User: The target is a bacterial nitroreductase, paired with a 94-residue minibinder.

Target: MNETLKNIRNRRSTRAFLPEQINGAHLTEIIDAGIYAPSANNQQPWHFTVIQRKDIIDRLSDAFKEIAKDSDNEYIRRFSDNEKFHVFYNAPTVVLVSGDINIKSAPVDCGIATQNMLIAAESLEIGSCWVGLIAILLNSEKGKDFIKELEIPEGFKQIHAFCLGYKKIEVTNAPKRKENNVNYIK

Starting binder: GVPFDYDFIMDFVEDVLFNLRSVPPERPDAADEQEEFALDIKGFLDALAERQQKEDANGPLPDGSPVATPEQRARYEELKAEYEAALATIAAQQ

Predicted starting complex, target first:
Amino acid sequence: MNETLKNIRNRRSTRAFLPEQINGAHLTEIIDAGIYAPSANNQQPWHFTVIQRKDIIDRLSDAFKEIAKDSDNEYIRRFSDNEKFHVFYNAPTVVLVSGDINIKSAPVDCGIATQNMLIAAESLEIGSCWVGLIAILLNSEKGKDFIKELEIPEGFKQIHAFCLGYKKIEVTNAPKRKENNVNYIK
Amino acid sequence: GVPFDYDFIMDFVEDVLFNLRSVPPERPDAADEQEEFALDIKGFLDALAERQQKEDANGPLPDGSPVATPEQRARYEELKAEYEAALATIAAQQ
């Protein structure tokens, strides 16, 4: 199995990260992998906001937990119950992925770009985890000040985030794959 | 939307369980890391249990989410058992 297939098979969500910041050249390669993703009509409808400031990352997590406290959803409320919970698992790098609101394919295109970046990170032995929950905060009224501070351009909707860092743990097991979801027409 | 999604939450619990079981026990901070994962898992298992209790008492809830299927309830019990086994393993290592 070549290195590409190995990285695709081996990539797991990492939820414990070393505090050391990832190598800058590797971060550049990871982001570049996202920029080179395909998109509908080559519209490239994404915007990536790379955050490497711990104070901002922690404030995003704290603000999410404030919103979670008052949620009508039992699952969301539980994120406020654990004082030590961090929505980005204390990762030293966070990438917010935003999509052009005028492009219908933007959420799918952003997902494709993100998956490219996750595989690139794995190939560089950098752990990653998709974080969808942060969109709840960033698209809320409380998120507006963050949007301004982070200089996210107008006309973009917050789709998801992912975090990056060196792996504190190595996750070796994958969840069971569903069967009977492939059909061949020969 | 923001519906209550049993499969999404249980997929998340299963994934965090993989992280918990992957903590090397010989690391100096292993116990702290295991505790953080365990608290996260407990919180989500509690949310699943609370939801099931409300559905047992009231039937479908106003948010329009489907009630837990027998398969989803069985999966919940399996994940809860796996979590409890993981805690017992961690306790035995101390």
């Amino acid at each position: 199995m070549n290195e590409t297939l190995k990285n695709i098979r081996n990539r797991r969500s990492t939820r414990a990260f070393l505090p050391e910041q990832i190598n800058g050249a590797h971060l550049t390669e990871i982001i570049d992998a996202g920029i080179y993703a395909p998109s509908a009509n080559n519209q490239q409808p994404w915007h990536f906001t790379v955050i490497q400031r711990k104070d901002i990352i922690d404030r995003l997590s704290d603000a999410f937990k404030e919103i979670a406290k008052d949620s009508d959803n039992e699952y969301i409320r539980r994120f406020s119950d654990n004082e030590k919970f961090h929505v980005f698992y204390n990762a030293p790098t966070v990438v917010l992925v935003s999509g052009d609101i005028n492009i219908k394919s933007a959420p799918v295109d952003c997902g494709i770009a993100t998956q490219n970046m996750l595989i690139a990170a794995e190939s560089l032995e950098i752990g990653s985890c998709w974080v969808g929950l942060i969109a709840i905060l960033l698209n809320s009224e409380k998120g507006k000040d963050f949007i301004k501070e982070l200089e996210i351009p107008e006309g973009f909707k917050q789709i998801h985030a992912f975090c990056l860092g060196y792996k504190k743990i190595e996750v070796t097991n994958a969840p069971k794959r569903k069967e009977n979801n492939v059909n061949y027409i020969k | 939307g923001v519906p209550f999604d049993y499969d999404f939450i249980m997929d998340f619990v299963e994934d965090v369980l993989f992280n918990l079981r992957s903590v090397p026990p010989e690391r100096p901070d292993a116990a702290d890391e295991q505790e953080e994962f365990a608290l996260d898992i407990k919180g989500f298992l509690d949310a699943l249990a609370e939801r099931q209790q409300k559905e047992d008492a009231n039937g479908p809830l106003p948010d329009g989410s489907p009630v837990a299927t027998p398969e989803q309830r069985a999966r919940y019990e399996e994940l809860k058992a796996e979590y409890e086994a993981a805690l017992a393993t961690i306790a035995a290592q101390q």

What is the site like?

Reply: It spans the target's helical E74, Y75, R78 and F79, and loops carrying R15, F85, Y89 and the stretch from K168 to K176. Every structure and outcome here comes from computation, with no assay behind it.

User: The binder's V16 rests against target R15. What does V16S do?

Reply: It is predicted to impair binding, and the binder gets no reliable placement. Serine probably offers R15 too little nonpolar surface.

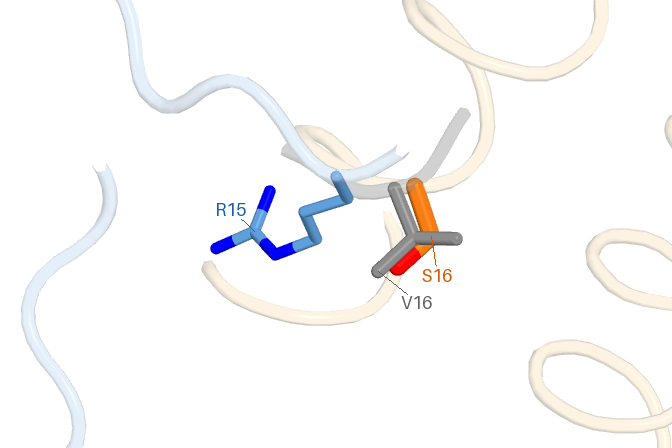
V16S beside target R15, with the old side chain gray, the new one orange and target residues blue. These views use one predicted model apiece and draw its polar contacts as dashes; the text goes by what most predictions agree on, which may be fewer bonds.

User: What about G43Q, where glycine only grazes target R78?

Reply: Predicted binding weakens. The pose is uncertain, but glutamine may need more room than this spot allows.

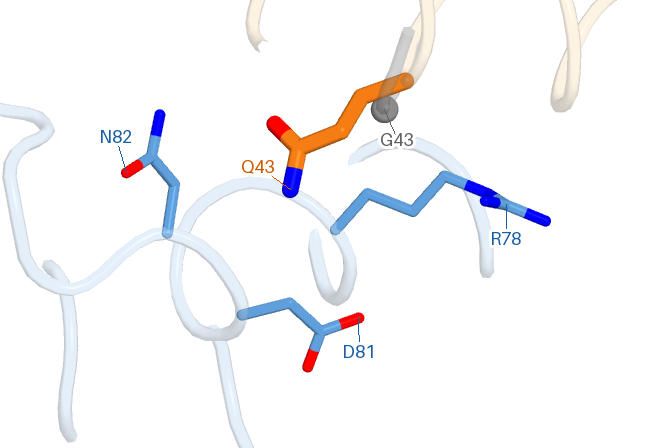
G43Q with target R78, D81 and N82.

User: Binder D40 hydrogen-bonds to target N82 and touches F85. How does D40E fare?

Reply: This replacement is predicted to improve binding and becomes the running best. Glutamate still touches F85 but trades N82 for packing and a hydrogen bond with target Y89, probably thanks to its longer reach. Binder S22 also meets target V171.

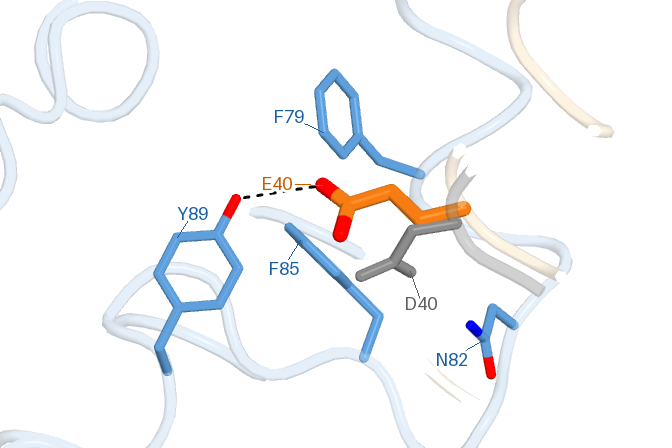
D40E among target F79, N82, F85 and Y89.

User: D15, in the binder's first helix, forms a salt bridge with target R15. And D15K?

Reply: A large loss of binding is predicted, with no dependable pose. Lysine likely turns attraction to the arginine into repulsion.

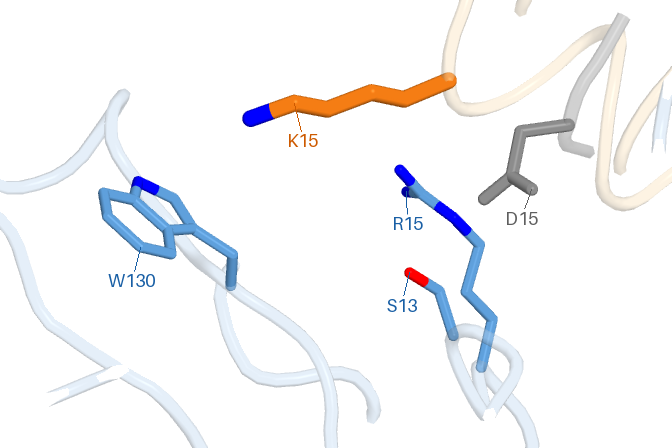
D15K with target S13, R15 and W130.

User: Binder F12 lightly brushes target R15, Y75 and Y89. What happens with F12H?

Reply: Predicted binding improves greatly, so F12H joins D40E in the running best. Histidine hydrogen-bonds to target Y75 and lies against F79, while binder R51 gains packing with target E74. A smaller, polar ring seems to suit these partly polar surroundings.

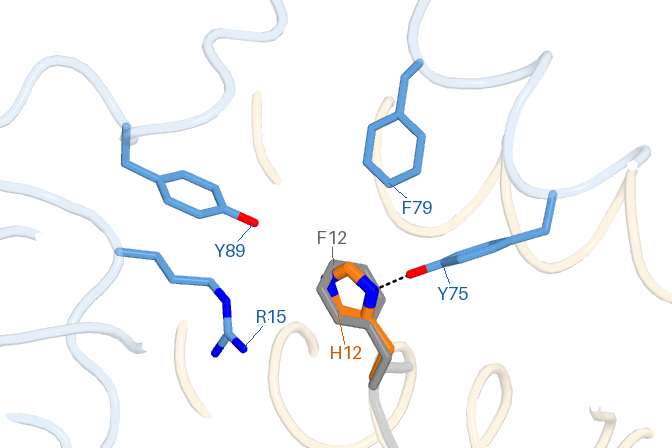
F12H among target R15, Y75, F79 and Y89.

User: What if D15Y replaces that salt bridge partner of target R15 with an uncharged ring?

Reply: It is predicted to impair binding severely, and the binder's placement becomes uncertain. Since tyrosine and lysine both fare badly, losing the negative charge probably matters even without repulsion.

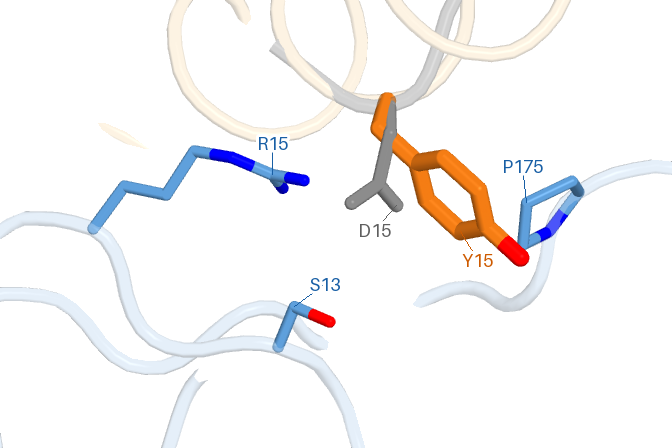
D15Y with target S13, R15 and P175.

User: Binder I9 leans on target Y75. What does I9W give?

Reply: Much weaker predicted binding. Tryptophan touches target Y75 and I76, but binder V2 and P3 lose their backbone hydrogen bonds to target N73, and V2 leaves target I136. The bulky ring may dislodge the binder's N-terminus.

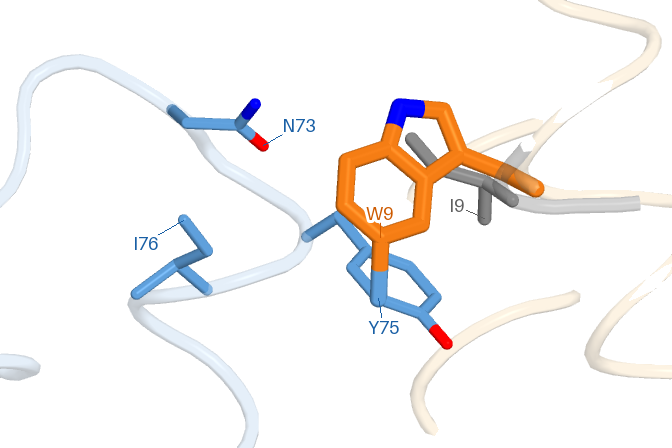
I9W beside target N73, Y75 and I76.

User: P24, in a binder loop, hardly reaches target I169. How about P24M?

Reply: Modelled binding falls sharply. Methionine finds no lasting contact, and binder R27 stops packing against target K168, although binder S22 gains contacts with target I169 and E170. Proline's rigidity may hold the loop in shape.

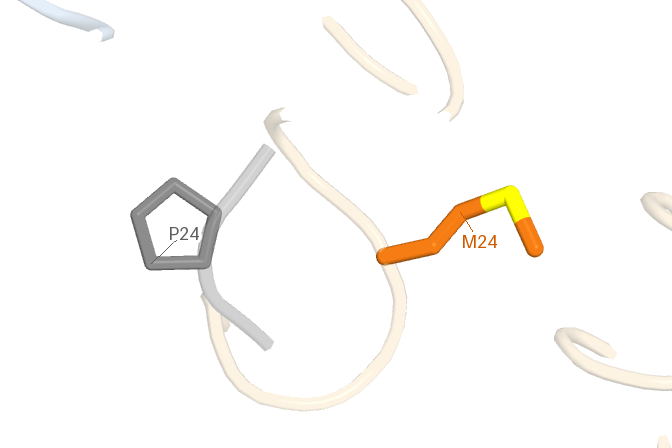
P24M, with the old binder laid onto the new pose and no target residue near enough to draw.

User: Binder F18 lies along target N173, A174 and P175. What of F18L?

Reply: The variant is predicted to improve binding and is carried forward. Leucine keeps those partners, while binder E14 gains packing with target P175 and a hydrogen bond to the K176 backbone. A smaller side chain may let the helix settle against this loop.

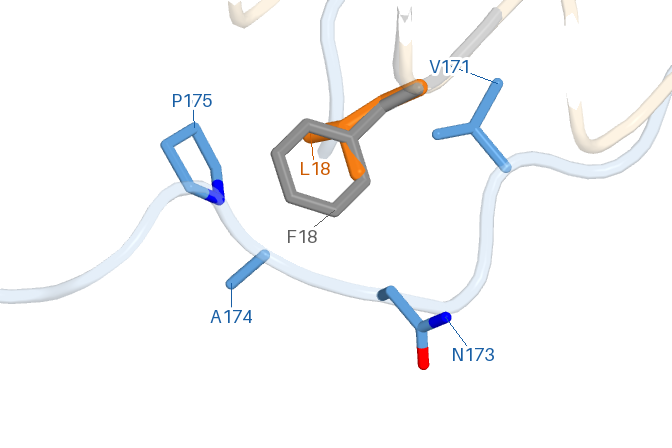
F18L with target V171, N173, A174 and P175.

User: And V67P, at a binder loop position with no consistent target contact?

Reply: Predicted binding is about the same, so valine stays. Proline makes no consistent contact either, which likely explains the indifference.

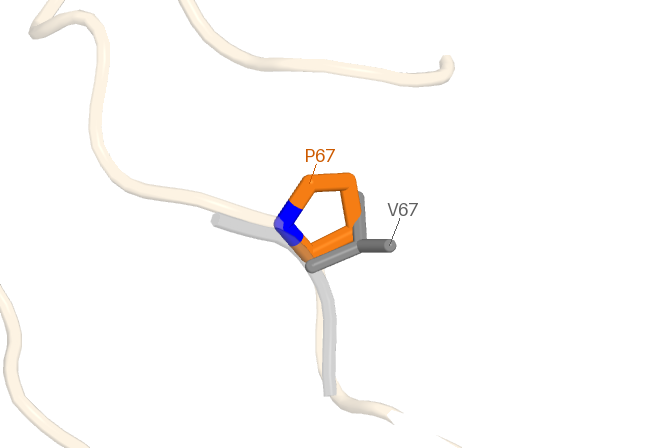
V67P, with no target residue close enough to show.

User: Binder E33 touches target A16 and forms a salt bridge with K168. Does E33D matter?

Reply: It leaves predicted binding essentially unchanged and is not kept. Aspartate packs against K168 instead of A16, and binder V2 meets target I76. The salt bridge survives, so either acid seems adequate.

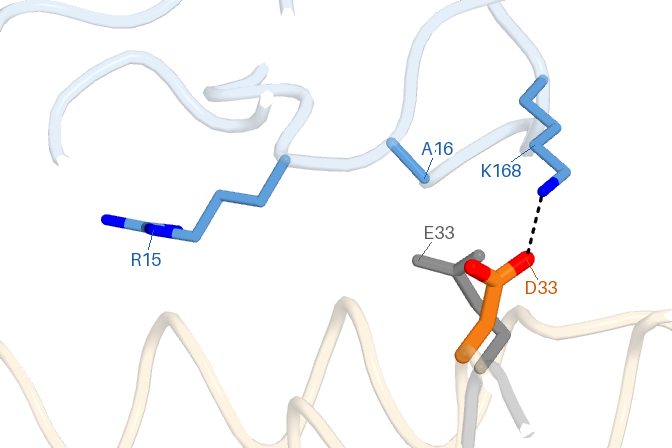
E33D near target R15, A16 and K168.

User: Binder N19 hydrogen-bonds to the target backbone at S13 and R15, and touches I169. What follows from N19Q?

Reply: The replacement is predicted to impair binding. Glutamine keeps the S13 bond and still touches R15, but loses the R15 backbone bond and I169. Despite some new contacts elsewhere, binder E14 and L18 also lose contacts. Asparagine's length probably fits the target backbone better.

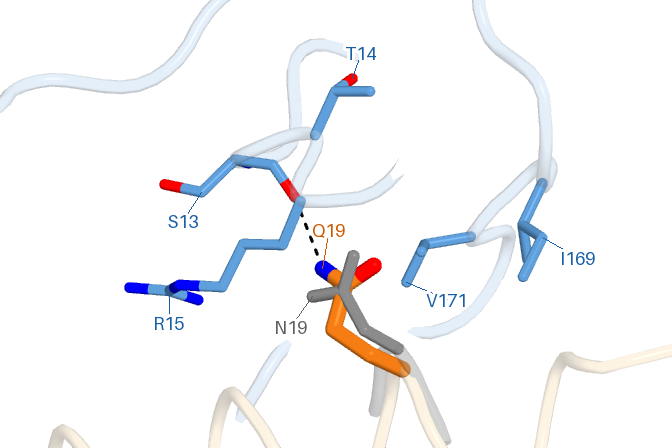
N19Q with target S13, T14, R15, I169 and V171.

User: Binder F4 sits against target E74. How does F4W compare?

Reply: Predicted binding holds level, and the running best stands. Tryptophan only skims target N73, E74 and Y75. Binder G43 gains a backbone hydrogen bond to target R78, while other contacts go, including binder H12's bond to Y75. These changes may offset each other.

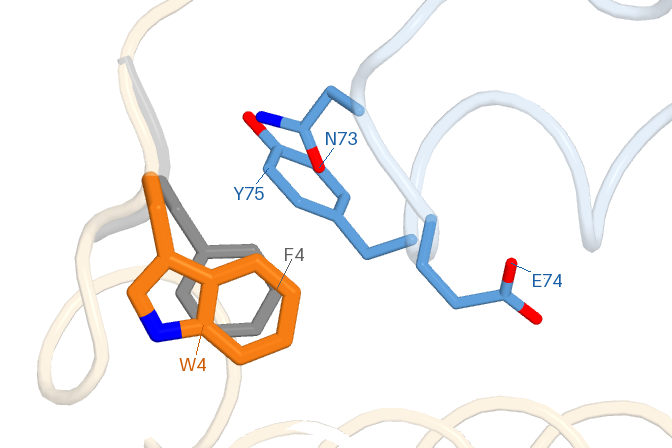
F4W beside target N73, E74 and Y75.

User: Binder S22 contacts target V171. What about S22Y?

Reply: It is predicted to impair binding greatly. Tyrosine spreads across target E170 to N173, hydrogen-bonding to T172 and N173, yet binder V2, H12 and E33 lose interactions with target I136, Y75 and A16, respectively. The ring may shift the binder, though the contacts do not clearly explain so large a drop.

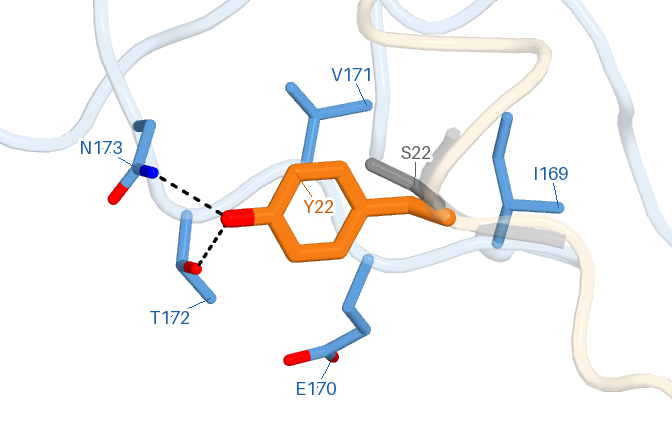
S22Y along target I169, E170, V171, T172 and N173.

User: Binder R27 lies against target K168, another positive residue. What does R27L do?

Reply: Little changes in predicted binding, so arginine remains. Leucine still touches K168, and binder E33 moves its packing from target A16 to K168. The like charges apparently cost little.

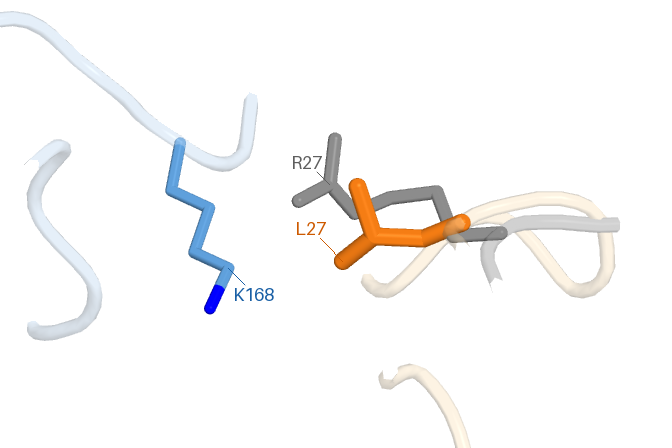
R27L beside target K168.

User: F44, in the binder's second helix, presses against target Y75 and F79. And F44A?

Reply: Binding is predicted to improve, making this variant the running best. Alanine keeps only Y75, and binder H12 loses its hydrogen bond there. However, binder E35 and L39 now touch target K84, and binder D46 touches target R78. Removing bulk may let the helix sit closer.

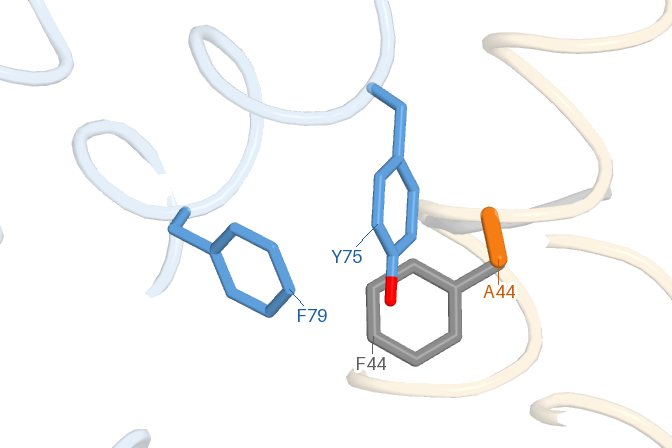
F44A with target Y75 and F79.

User: Which variant ranks highest overall?

Reply: The one combining D40E, F12H, F18L and F44A, which is predicted to bind far better than the start.

Its sequence: GVPFDYDFIMDHVEDVLLNLRSVPPERPDAADEQEEFALEIKGALDALAERQQKEDANGPLPDGSPVATPEQRARYEELKAEYEAALATIAAQQ

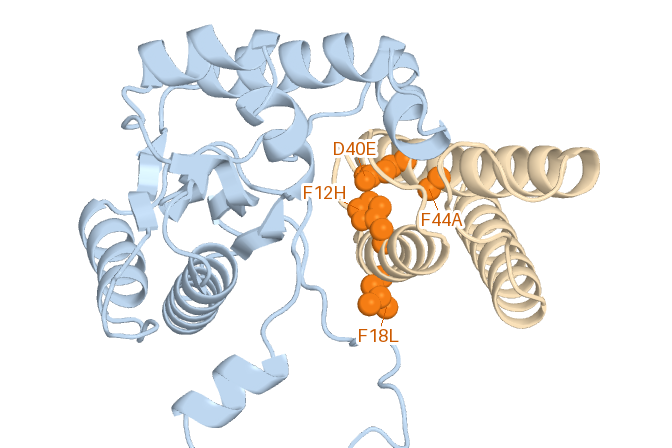
The whole final complex, with the target pale blue, the binder pale orange and side chains that differ from the start as orange spheres.

User: What does this target want from a binder?

Reply: The predictions favor surrounding target R15 with an acid at binder position 15, nonpolar valine at 16 and asparagine at 19 to bond with the backbone. They also favor glutamate at 40 to reach target Y89, and accept either acid at 33 opposite target K168.

Elsewhere on the binder, they prefer modest side chains: isoleucine at 9, histidine at 12 and alanine at 44 near target Y75, with leucine at 18 and serine at 22 along the target loop from V171 to P175. Histidine's hydrogen bond appears dispensable, so its advantage may lie in fit.

They argue against removing the binder's charge at 15, lengthening 19, giving up proline at 24, or adding bulk at 9, 22 or 43. Extra contacts at one position count for little if the rest of the interface suffers.